Side-chain substitutions in a minibinder for 6,7-dimethyl-8-ribityllumazine synthase

The target is 6,7-dimethyl-8-ribityllumazine synthase from Alphaproteobacteria.

Target sequence: MDKNNKKILIVTSRFYNEISADLEKETIKTLEYNNYEFDIISVPGAFEVPAVIAVSAQNNNNKYLGYIALGCVIRGETSHYDYVCKESARALMSISLKGVAIGYGILTCENKEQAIKRSKPDGLNKGQAAALACISMINTLAKFKND

Starting binder sequence: SGLTVEELLEILMDRVENEGSDFVEAFIDLFDDMYEAADTVDFEANDVLAGASAYQAIMLEAEKKGLLENVTPEDRQKMRDAFDRFADKVIDQQ

Co-folded model of the target and the binder:
């Protein structure tokens, strides 16, 4: 694997500004600690995240090693909470089945307090977790594709 | 929590090499075991995505080892169905 081509695309839904800022900060910090470069694209909502990843992966031309999906969906702010959470995860699964490394960091929460706990670095730090998952999948897939 | 892609691949290859299973049977049994484990193990969405990436890595490795030479389109669908059952269960638990 070309060590100088270590770029990851972060696709983020910023509906909840404070939560998204913490997710993105911790994701970026984790990528930088692991010597990955990144680009970041903002989308209107969680439904748009998988589509952007799919189009980018289909037309990648070796630009991105992997992808990180960030967002937050809170129950009670849409009558379709379960649908949004389930279908975004399934769409990302379908992309991953094509050999695309994806880290999942879309928070699916019952309330805002839960989302804050999951996004904070001294909480569950799900931004870090999403970045580490992406890096793990990049390394695993590269081992089998190039070996 | 959950198994890494490398651990899943090691389990699968051990079943093929040491238990006499053909590759299709070993694959389906692995994901059927994971489906049952989802009753007690708290899998997350990243585990489903890791499983999807493992699917791709496993198929690449199986191709290199010649394990797919006699695998029919029907058998490939059975393997995909086994993975889908596991993934659907985990996603529905979210």
């Amino acid at each position: 694997m070309d060590k100088n081509n270590k770029k990851i695309l972060i696709v983020t839904s910023r509906f909840y500004n404070e939560i998204s800022a913490d997710l993105e900060k911790e994701t970026i910090k984790t990528l930088e600690y692991n010597n990955y470069e990144f680009d970041i694209i903002s989308v209107p909502g969680a439904f748009e995240v998988p589509a952007v990843i799919a189009v980018s992966a289909q037309n990648n031309n070796n630009k991105y090693l992997g992808y990180i999906a960030l967002g937050c969906v809170i129950r009670g702010e849409t009558s379709h909470y379960d649908y949004v959470c389930k279908e975004s995860a399934r769409a990302l699964m379908s992309i991953s089945l094509k050999g695309v490394a994806i880290g999942y960091g879309i928070l699916t929460c019952e309330n805002k307090e839960q989302a804050i706990k999951r996004s904070k670095p001294d909480g569950l730090n799900k931004g870090q977790a999403a970045a580490l998952a992406c890096i793990s999948m990049i390394n695993t897939l590269a081992k089998f594709k190039n070996d | 929590s959950g198994l890494t892609v490398e651990e899943l691949l090691e389990i699968l290859m051990d079943r093929v090499e040491n238990e006499g299973s053909d590759f299709v049977e070993a694959f389906i049994d692995l994901f059927d075991d994971m489906y049952e484990a989802a009753d007690t193990v708290d899998f997350e969405a990243n585990d489903v995505l890791a499983g999807a990436s493992a699917y791709q890595a496993i198929m690449l490795e199986a191709e290199k080892k010649g394990l797919l030479e006699n695998v029919t389109p029907e058998d490939r669908q059975k393997m995909r169905d086994a993975f889908d059952r596991f993934a659907d269960k985990v996603i529905d638990q979210q």

Every structure and binding outcome here comes from computation, not from experiment.

True or false: changing binder Arg80 to Trp would boost affinity for the target. False; predicted affinity stays about level. Arg80, in helix 4, only grazes target Leu97, whereas the indole lies against target Met93 and Leu97. Contacts elsewhere both form and break, with no clear net benefit. The starting design remains the baseline, the best so far, on which the next design is built.

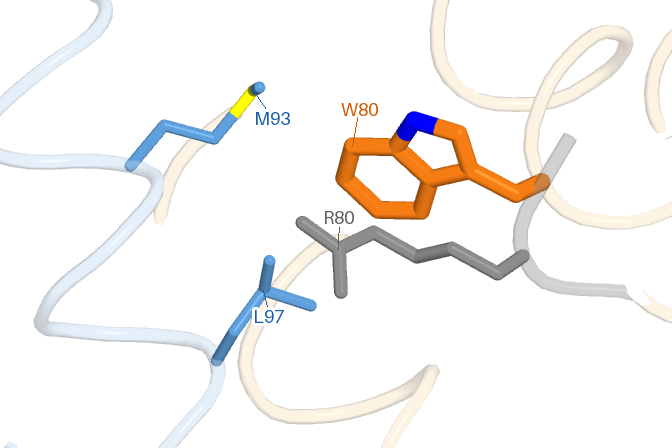
Binder Arg80 to Trp beside target Met93 and Leu97, with the old side chain gray, the new one orange and target residues blue. Throughout, dashed lines are the polar contacts of just the one model drawn; the text follows the consensus of the predictions, so the two can differ.

Does the Leu60 to Arg design show enhanced affinity over the baseline? Yes, predicted affinity is enhanced. In binder helix 3, Leu60 hardly reaches target Phe144 and Lys145, while arginine meets Asp147, the target's last residue. A long, positive side chain plausibly suits this acidic chain end, although the modelled contact is not a salt bridge. Arg60 is carried forward.

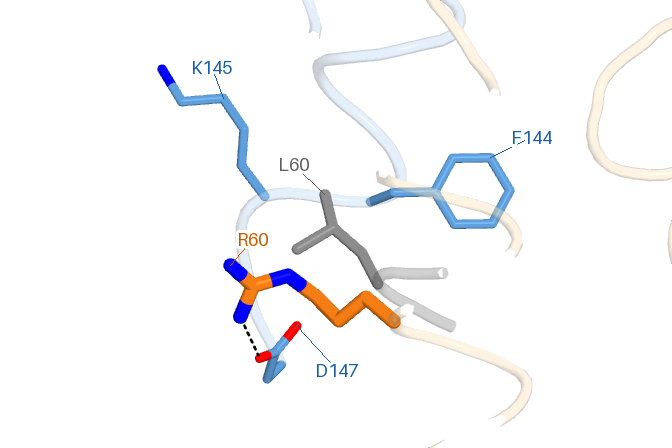
Binder Leu60 to Arg, with target Phe144, Lys145 and Asp147.

What verdict would you give Lys64 to Gln for binding the target? Unfavourable; predicted binding goes down. Lys64, a turn further along binder helix 3, rests against target Asp147, but glutamine merely brushes target Asn146. Binder Glu6 also loses contact with target Phe144. Removing a positive charge near the acidic chain end may explain the decline, and Lys64 stays.

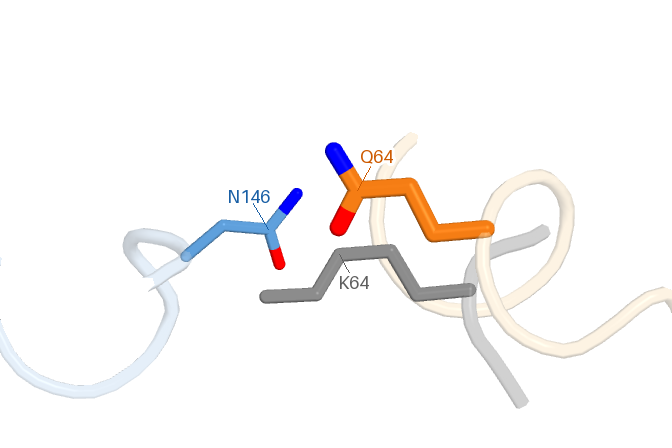
Binder Lys64 to Gln near target Asn146, with the old binder laid onto the new pose.

Would you expect Leu9 to Glu, Asn46 to Arg, Arg80 to Tyr and Gln94 to Met together to destabilise the complex? Yes, it is predicted to be greatly destabilised, and no reliable bound arrangement emerges. In the baseline, binder Leu9 touches target Phe144, binder Asn46 hydrogen-bonds to the backbone of target Tyr104, binder Arg80 meets target Leu97, and binder Gln94 skims target Thr108. Placing a charge against the phenyl ring or losing the hydrogen bond could be costly, but these effects cannot be separated. All four substitutions are dropped.

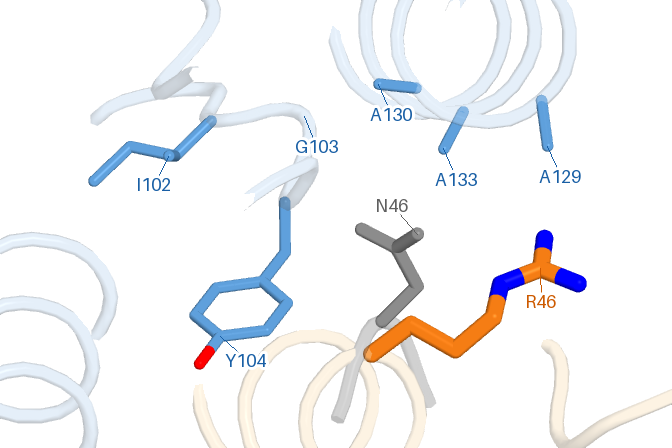
Binder Asn46 to Arg, with target residues including Tyr104 and Ala133.

True or false: combining Val5 to Trp, Ala52 to Leu, Phe83 to Met and Asp84 to Leu would boost affinity. False; computed affinity stays about level. Binder Trp5 touches target Thr140 and Phe144, just as valine does. Binder Leu52 adds target Met93 to its contacts and binder Leu84 reaches target Leu97, but binder Met83 gives up most of phenylalanine's packing against those same residues. Gains and losses may cancel, and the baseline is unchanged.

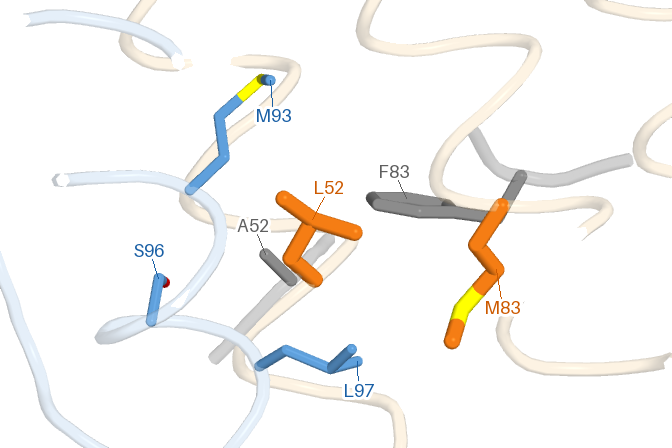
Binder Ala52 to Leu and Phe83 to Met, with target Met93, Ser96 and Leu97.

Does the Asn46 to Leu design show enhanced affinity over the baseline? No, predicted affinity is sharply diminished, and the binder cannot be placed with confidence. Asn46, early in binder helix 3, nestles against target Tyr104 and Ala133 and hydrogen-bonds to the Tyr104 backbone. Leucine is similar in size but its side chain cannot make that bond, which suggests that the amide matters. Asn46 is kept.

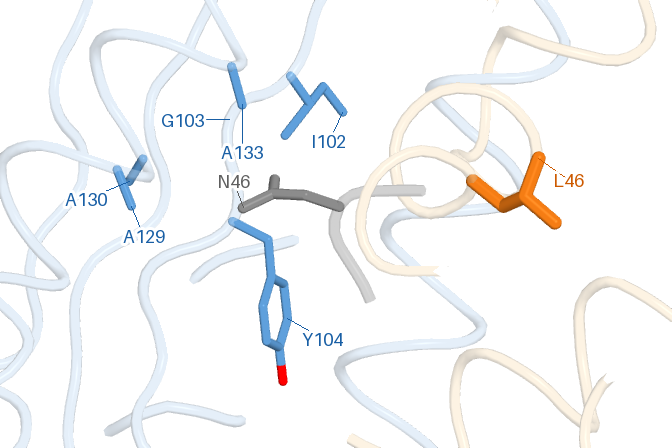
Binder Asn46 to Leu, laid onto the earlier design's pose, near target Gly103, Tyr104 and Ala133.

What verdict would you give Asn46 to Met? Strongly unfavourable; predicted binding falls steeply, with no dependable pose. Methionine is more flexible than leucine and might adapt better to the space by target Tyr104 and Ala133, yet it too cannot reproduce the amide's hydrogen bond. Hydrophobic bulk seems a poor substitute for that precisely placed polar group, so the binder retains Asn46.

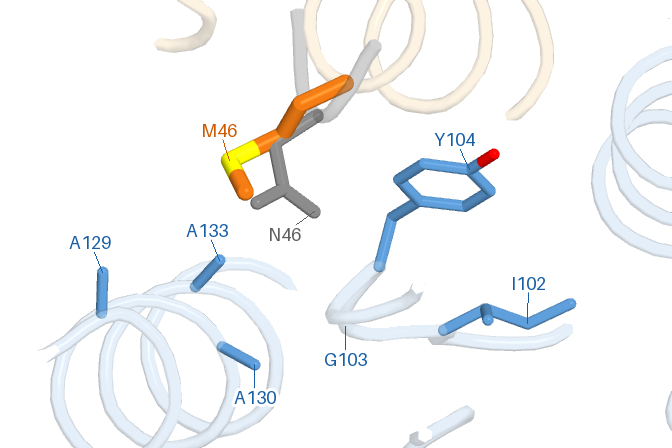
Binder Asn46 to Met, with target Tyr104, Ala129, Ala130 and Ala133.

Would you expect Leu49 to Phe to destabilise the complex? No, it is predicted to be greatly stabilised. Leu49, in binder helix 3, sits among target Leu92, Met93, Ile102 and Tyr104, where a helix meets a strand. Phenylalanine trades target Ile102 for Ala89 and keeps the rest. The larger ring probably fills this hydrophobic hollow better, enough to outweigh a lost backbone hydrogen bond from binder Ser53 to target Ser96 and a lost salt bridge from binder Asp92 to target Arg90. Phe49 joins the baseline.

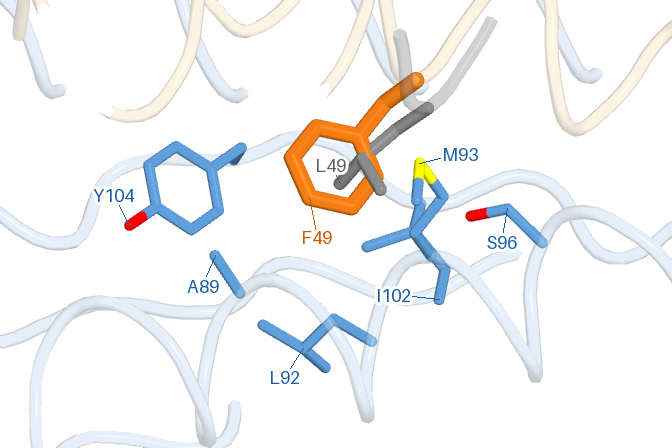
Binder Leu49 to Phe, with target Ala89, Leu92, Met93, Ile102 and Tyr104.

True or false: Ser53 to Phe would boost the binder's affinity. False; predicted affinity drops a long way. Ser53, midway along binder helix 3, touches target Ser96. The ring instead reaches target Gly99, Val100, Ala101, Met137 and Leu141, while binder Ala50 loses target Met137. Touching more residues need not mean fitting better, and the ring may be too bulky for the helix to seat properly. The substitution is discarded.

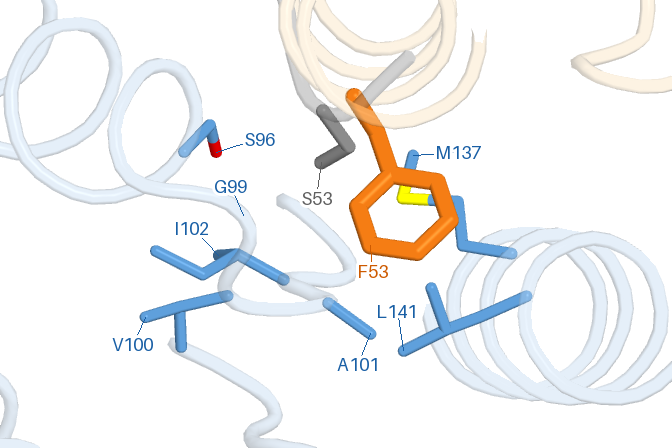
Binder Ser53 to Phe, with target Ser96, Gly99, Val100, Ala101, Met137 and Leu141.

Does the Ala50 to Trp design show enhanced affinity? No, computed affinity is diminished. Either side chain at this helix 3 position contacts target Met137, and with tryptophan present, binder Phe49 and Ser53 gain contact with that methionine too. The contacts do not explain the decline, though the much larger indole finds no new partner of its own. Ala50 stays.

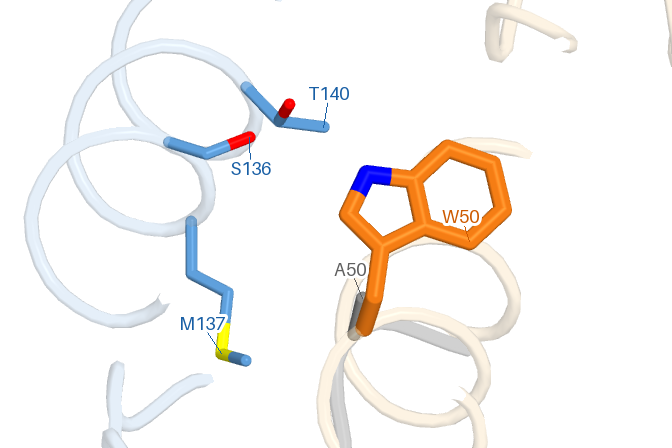
Binder Ala50 to Trp, with target Ser136, Met137 and Thr140.

What verdict would you give Asp88 to Gln? Unfavourable; modelled binding goes down. Asp88, in binder helix 4, forms a salt bridge with target Arg90, which neutral glutamine scarcely touches. The negative charge appears to supply something that polarity alone cannot, and the baseline keeps it.

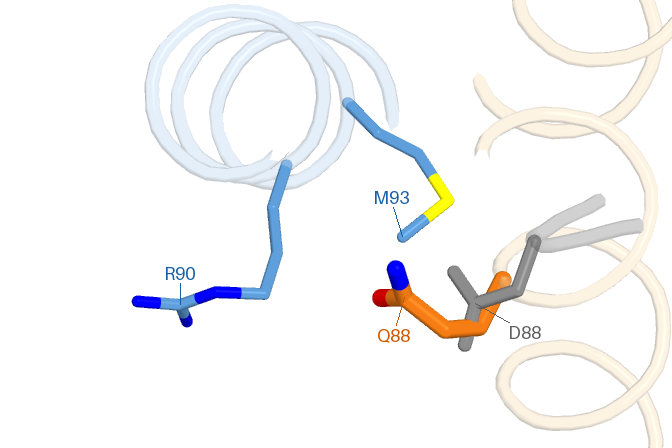
Binder Asp88 to Gln, with target Arg90 and Met93.

Would you expect Ala45 to Thr, Ala52 to Gly, Gln56 to Asn and Arg80 to Lys to destabilise the complex? Yes, severe destabilisation is predicted, leaving no trustworthy pose. In the baseline, binder Ala45 touches target Tyr104 and binder Ala52 fits against target Met93, Ser96 and Leu97. That leucine also meets binder Arg80 and, faintly, Gln56. Glycine removes a packing methyl group and tends to loosen helices, making it a suspect, but no substitution is isolated here. None is kept.

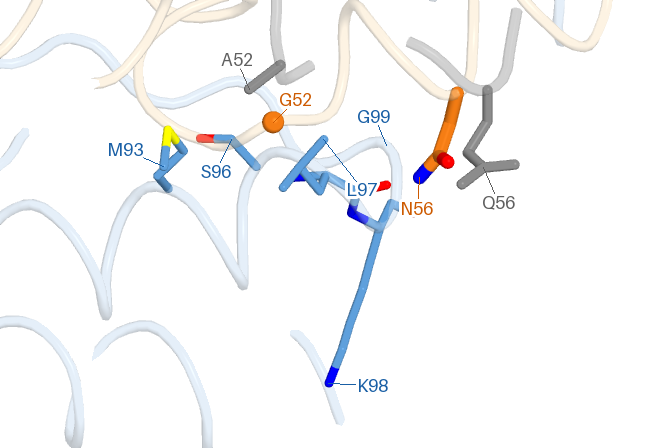
Binder Ala52 to Gly and Gln56 to Asn, laid onto the earlier design's pose, near target Met93, Ser96, Leu97 and Gly99.

True or false: Ala54 to Asn would boost affinity. False; predicted affinity falls sharply, and the binder's placement becomes uncertain. Ala54, in binder helix 3, only skims target Met137 and Leu141, so its direct contacts explain little. A polar amide may sit badly in these nonpolar surroundings, or asparagine may weaken the helix. The baseline stands.

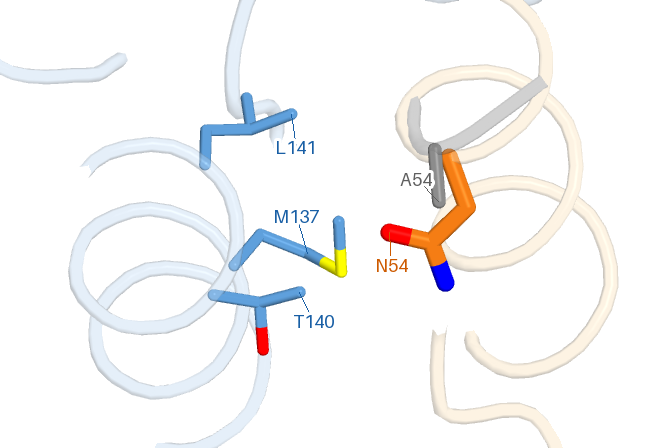
Binder Ala54 to Asn, with target Met137, Thr140 and Leu141.

Does the design with Ile11 to Leu, Ser53 to Thr, Ala54 to Leu and Glu61 to Thr show enhanced affinity? No, predicted affinity is diminished. Binder Thr53 exchanges serine's contact with target Ser96 for Met137, Thr140 and Leu141, while binder Leu54 remains marginal and position 11 has no steady target contact either way. Binder Thr61 largely loses glutamate's packing against target Phe144, and binder Ala50 parts from target Met137. These losses may outweigh the gains, but blame cannot be assigned, and the set is dropped.

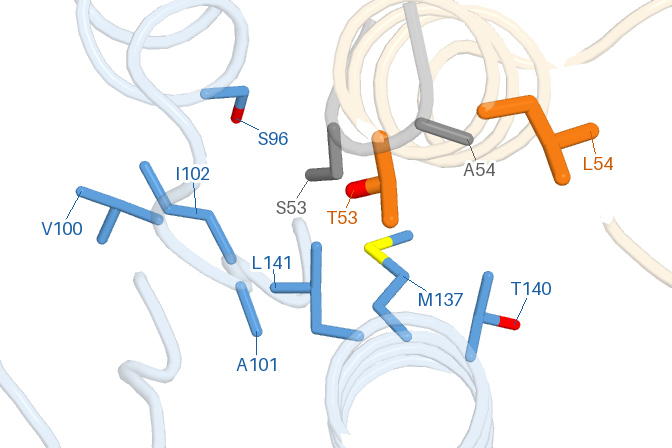
Binder Ser53 to Thr and Ala54 to Leu, with target Ser96, Met137, Thr140 and Leu141.

What verdict would you give Ala50 to Phe, Ala52 to Ser, Arg60 to Met and Glu61 to His together? Unfavourable; predicted binding goes down. Binder Phe50 and His61 keep their predecessors' partners, target Met137 and Phe144 respectively. Binder Met60 settles against target Phe144 and Lys145 but lacks arginine's charge, binder Ser52 loses target Met93, and binder Phe49 shifts its contacts. Bulk at 50, polarity at 52 or the missing charge could each contribute. The baseline is unchanged.

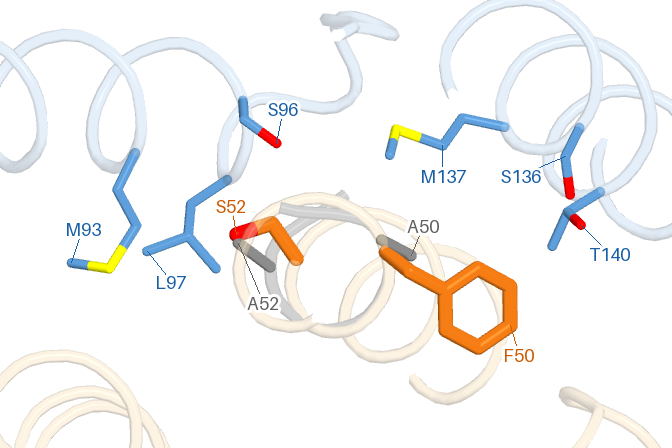
Binder Ala52 to Ser and Ala50 to Phe, with target Met93, Ser96, Leu97 and Met137.

Would you expect Ala45 to Arg, Ala52 to Ile, Ser53 to Thr and Arg60 to Tyr to destabilise the complex? Yes, it is predicted to be far less stable, with no credible pose to inspect. The small binder residues at 45, 52 and 53 lie against target Tyr104, Met93, Ser96 and Leu97 in the baseline, where binder Arg60 brushes target Phe144. Enlarging all three, two with beta-branched side chains, may crowd this face of helix 3, though the cause is unresolved. Nothing is carried forward.

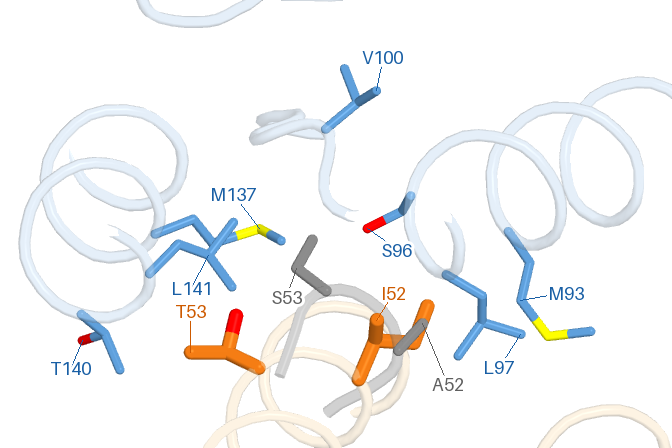
Binder Ser53 to Thr and Ala52 to Ile, with target Met93, Ser96, Leu97, Met137 and Leu141.

True or false: Gln56 to Val would boost affinity. True; predicted affinity goes up. Gln56, in binder helix 3, hardly engages target Leu97, whereas valine tucks against target Leu97, Gly99 and Leu141. A compact nonpolar side chain probably suits the space between these leucines. Among other adjustments, binder Phe49 moves from target Ala89 to Met137, and binder Arg60 gains a hydrogen bond to the backbone of target Leu141. Val56 enters the baseline.

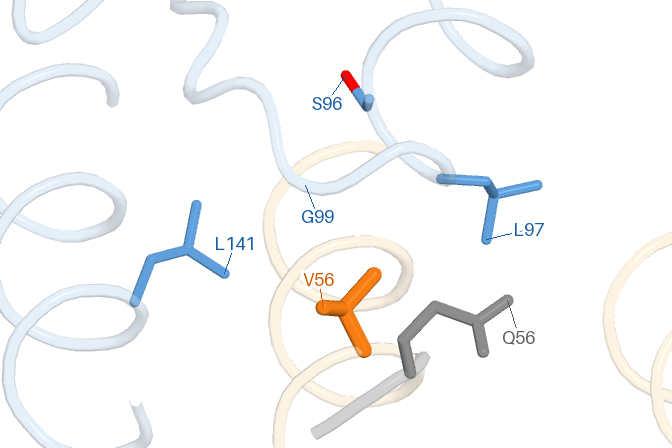
Binder Gln56 to Val, with target Ser96, Leu97, Gly99 and Leu141.

Does the design with Leu9 to Val, Ala45 to Met, Ser53 to Thr and Ala54 to Leu show enhanced affinity? Yes, computed affinity is enhanced, and all four are kept. Binder Val9 and Met45 retain contact with target Phe144 and Tyr104 respectively, and binder Thr53 adds target Thr140 to Met137 and Leu141. Position 54 has no steady target contact before or after. Binder Phe49 regains target Ile102, while binder Lys64 loses a salt bridge with target Asp147. Thr53 and Leu54 also appear together in a design predicted to bind worse, so either their effect depends on their neighbours or the other substitutions make the difference.

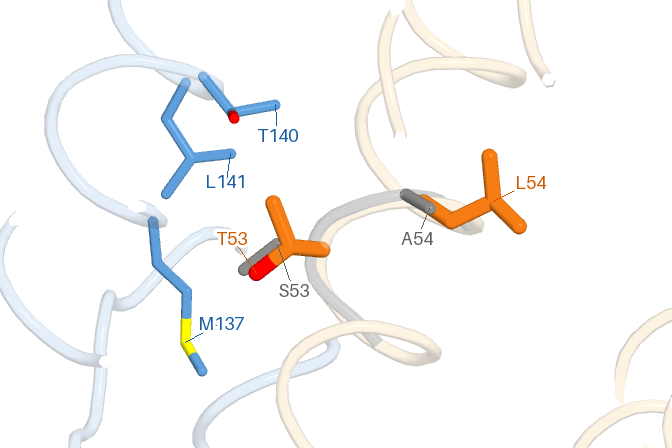
Binder Ser53 to Thr and Ala54 to Leu, with target Met137, Thr140 and Leu141.

This last design is the best overall and is predicted to bind far better than the start. It carries Leu9 to Val, Ala45 to Met, Leu49 to Phe, Ser53 to Thr, Ala54 to Leu, Gln56 to Val and Leu60 to Arg.

Final binder sequence: SGLTVEELVEILMDRVENEGSDFVEAFIDLFDDMYEAADTVDFEMNDVFAGATLYVAIMREAEKKGLLENVTPEDRQKMRDAFDRFADKVIDQQ

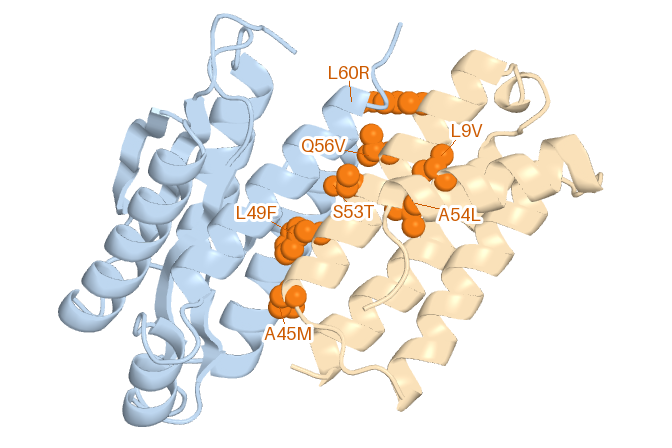
The final complex, with the target pale blue, the binder pale orange and side chains that differ from the start as orange spheres.

The predictions favour a binder whose helix 3 lays well-sized nonpolar groups along the target's hydrophobic surface. They prefer an aromatic ring at binder position 49, against target Leu92, Met93, Ile102, Tyr104 and Met137, and a compact hydrophobe at 56, between target Leu97 and Leu141. Small residues suit binder positions 50 and 53, alanine or possibly leucine suits 52, and 54 is best kept nonpolar. In the final model, binder Val9 and Phe83 extend the packing to target Phe144 and to Met93 and Leu97 respectively.

Around this core, the predictions favour binder Asn46 for its hydrogen bond to the backbone of target Tyr104, an acid at binder position 88 facing target Arg90, and positive side chains at binder positions 60 and 64 near the target's C-terminus. They argue against replacing Asn46 with a hydrophobe, neutralising Lys64 or Asp88, putting asparagine at 54, or placing large aromatic rings at 50 or 53, even when those rings add contacts.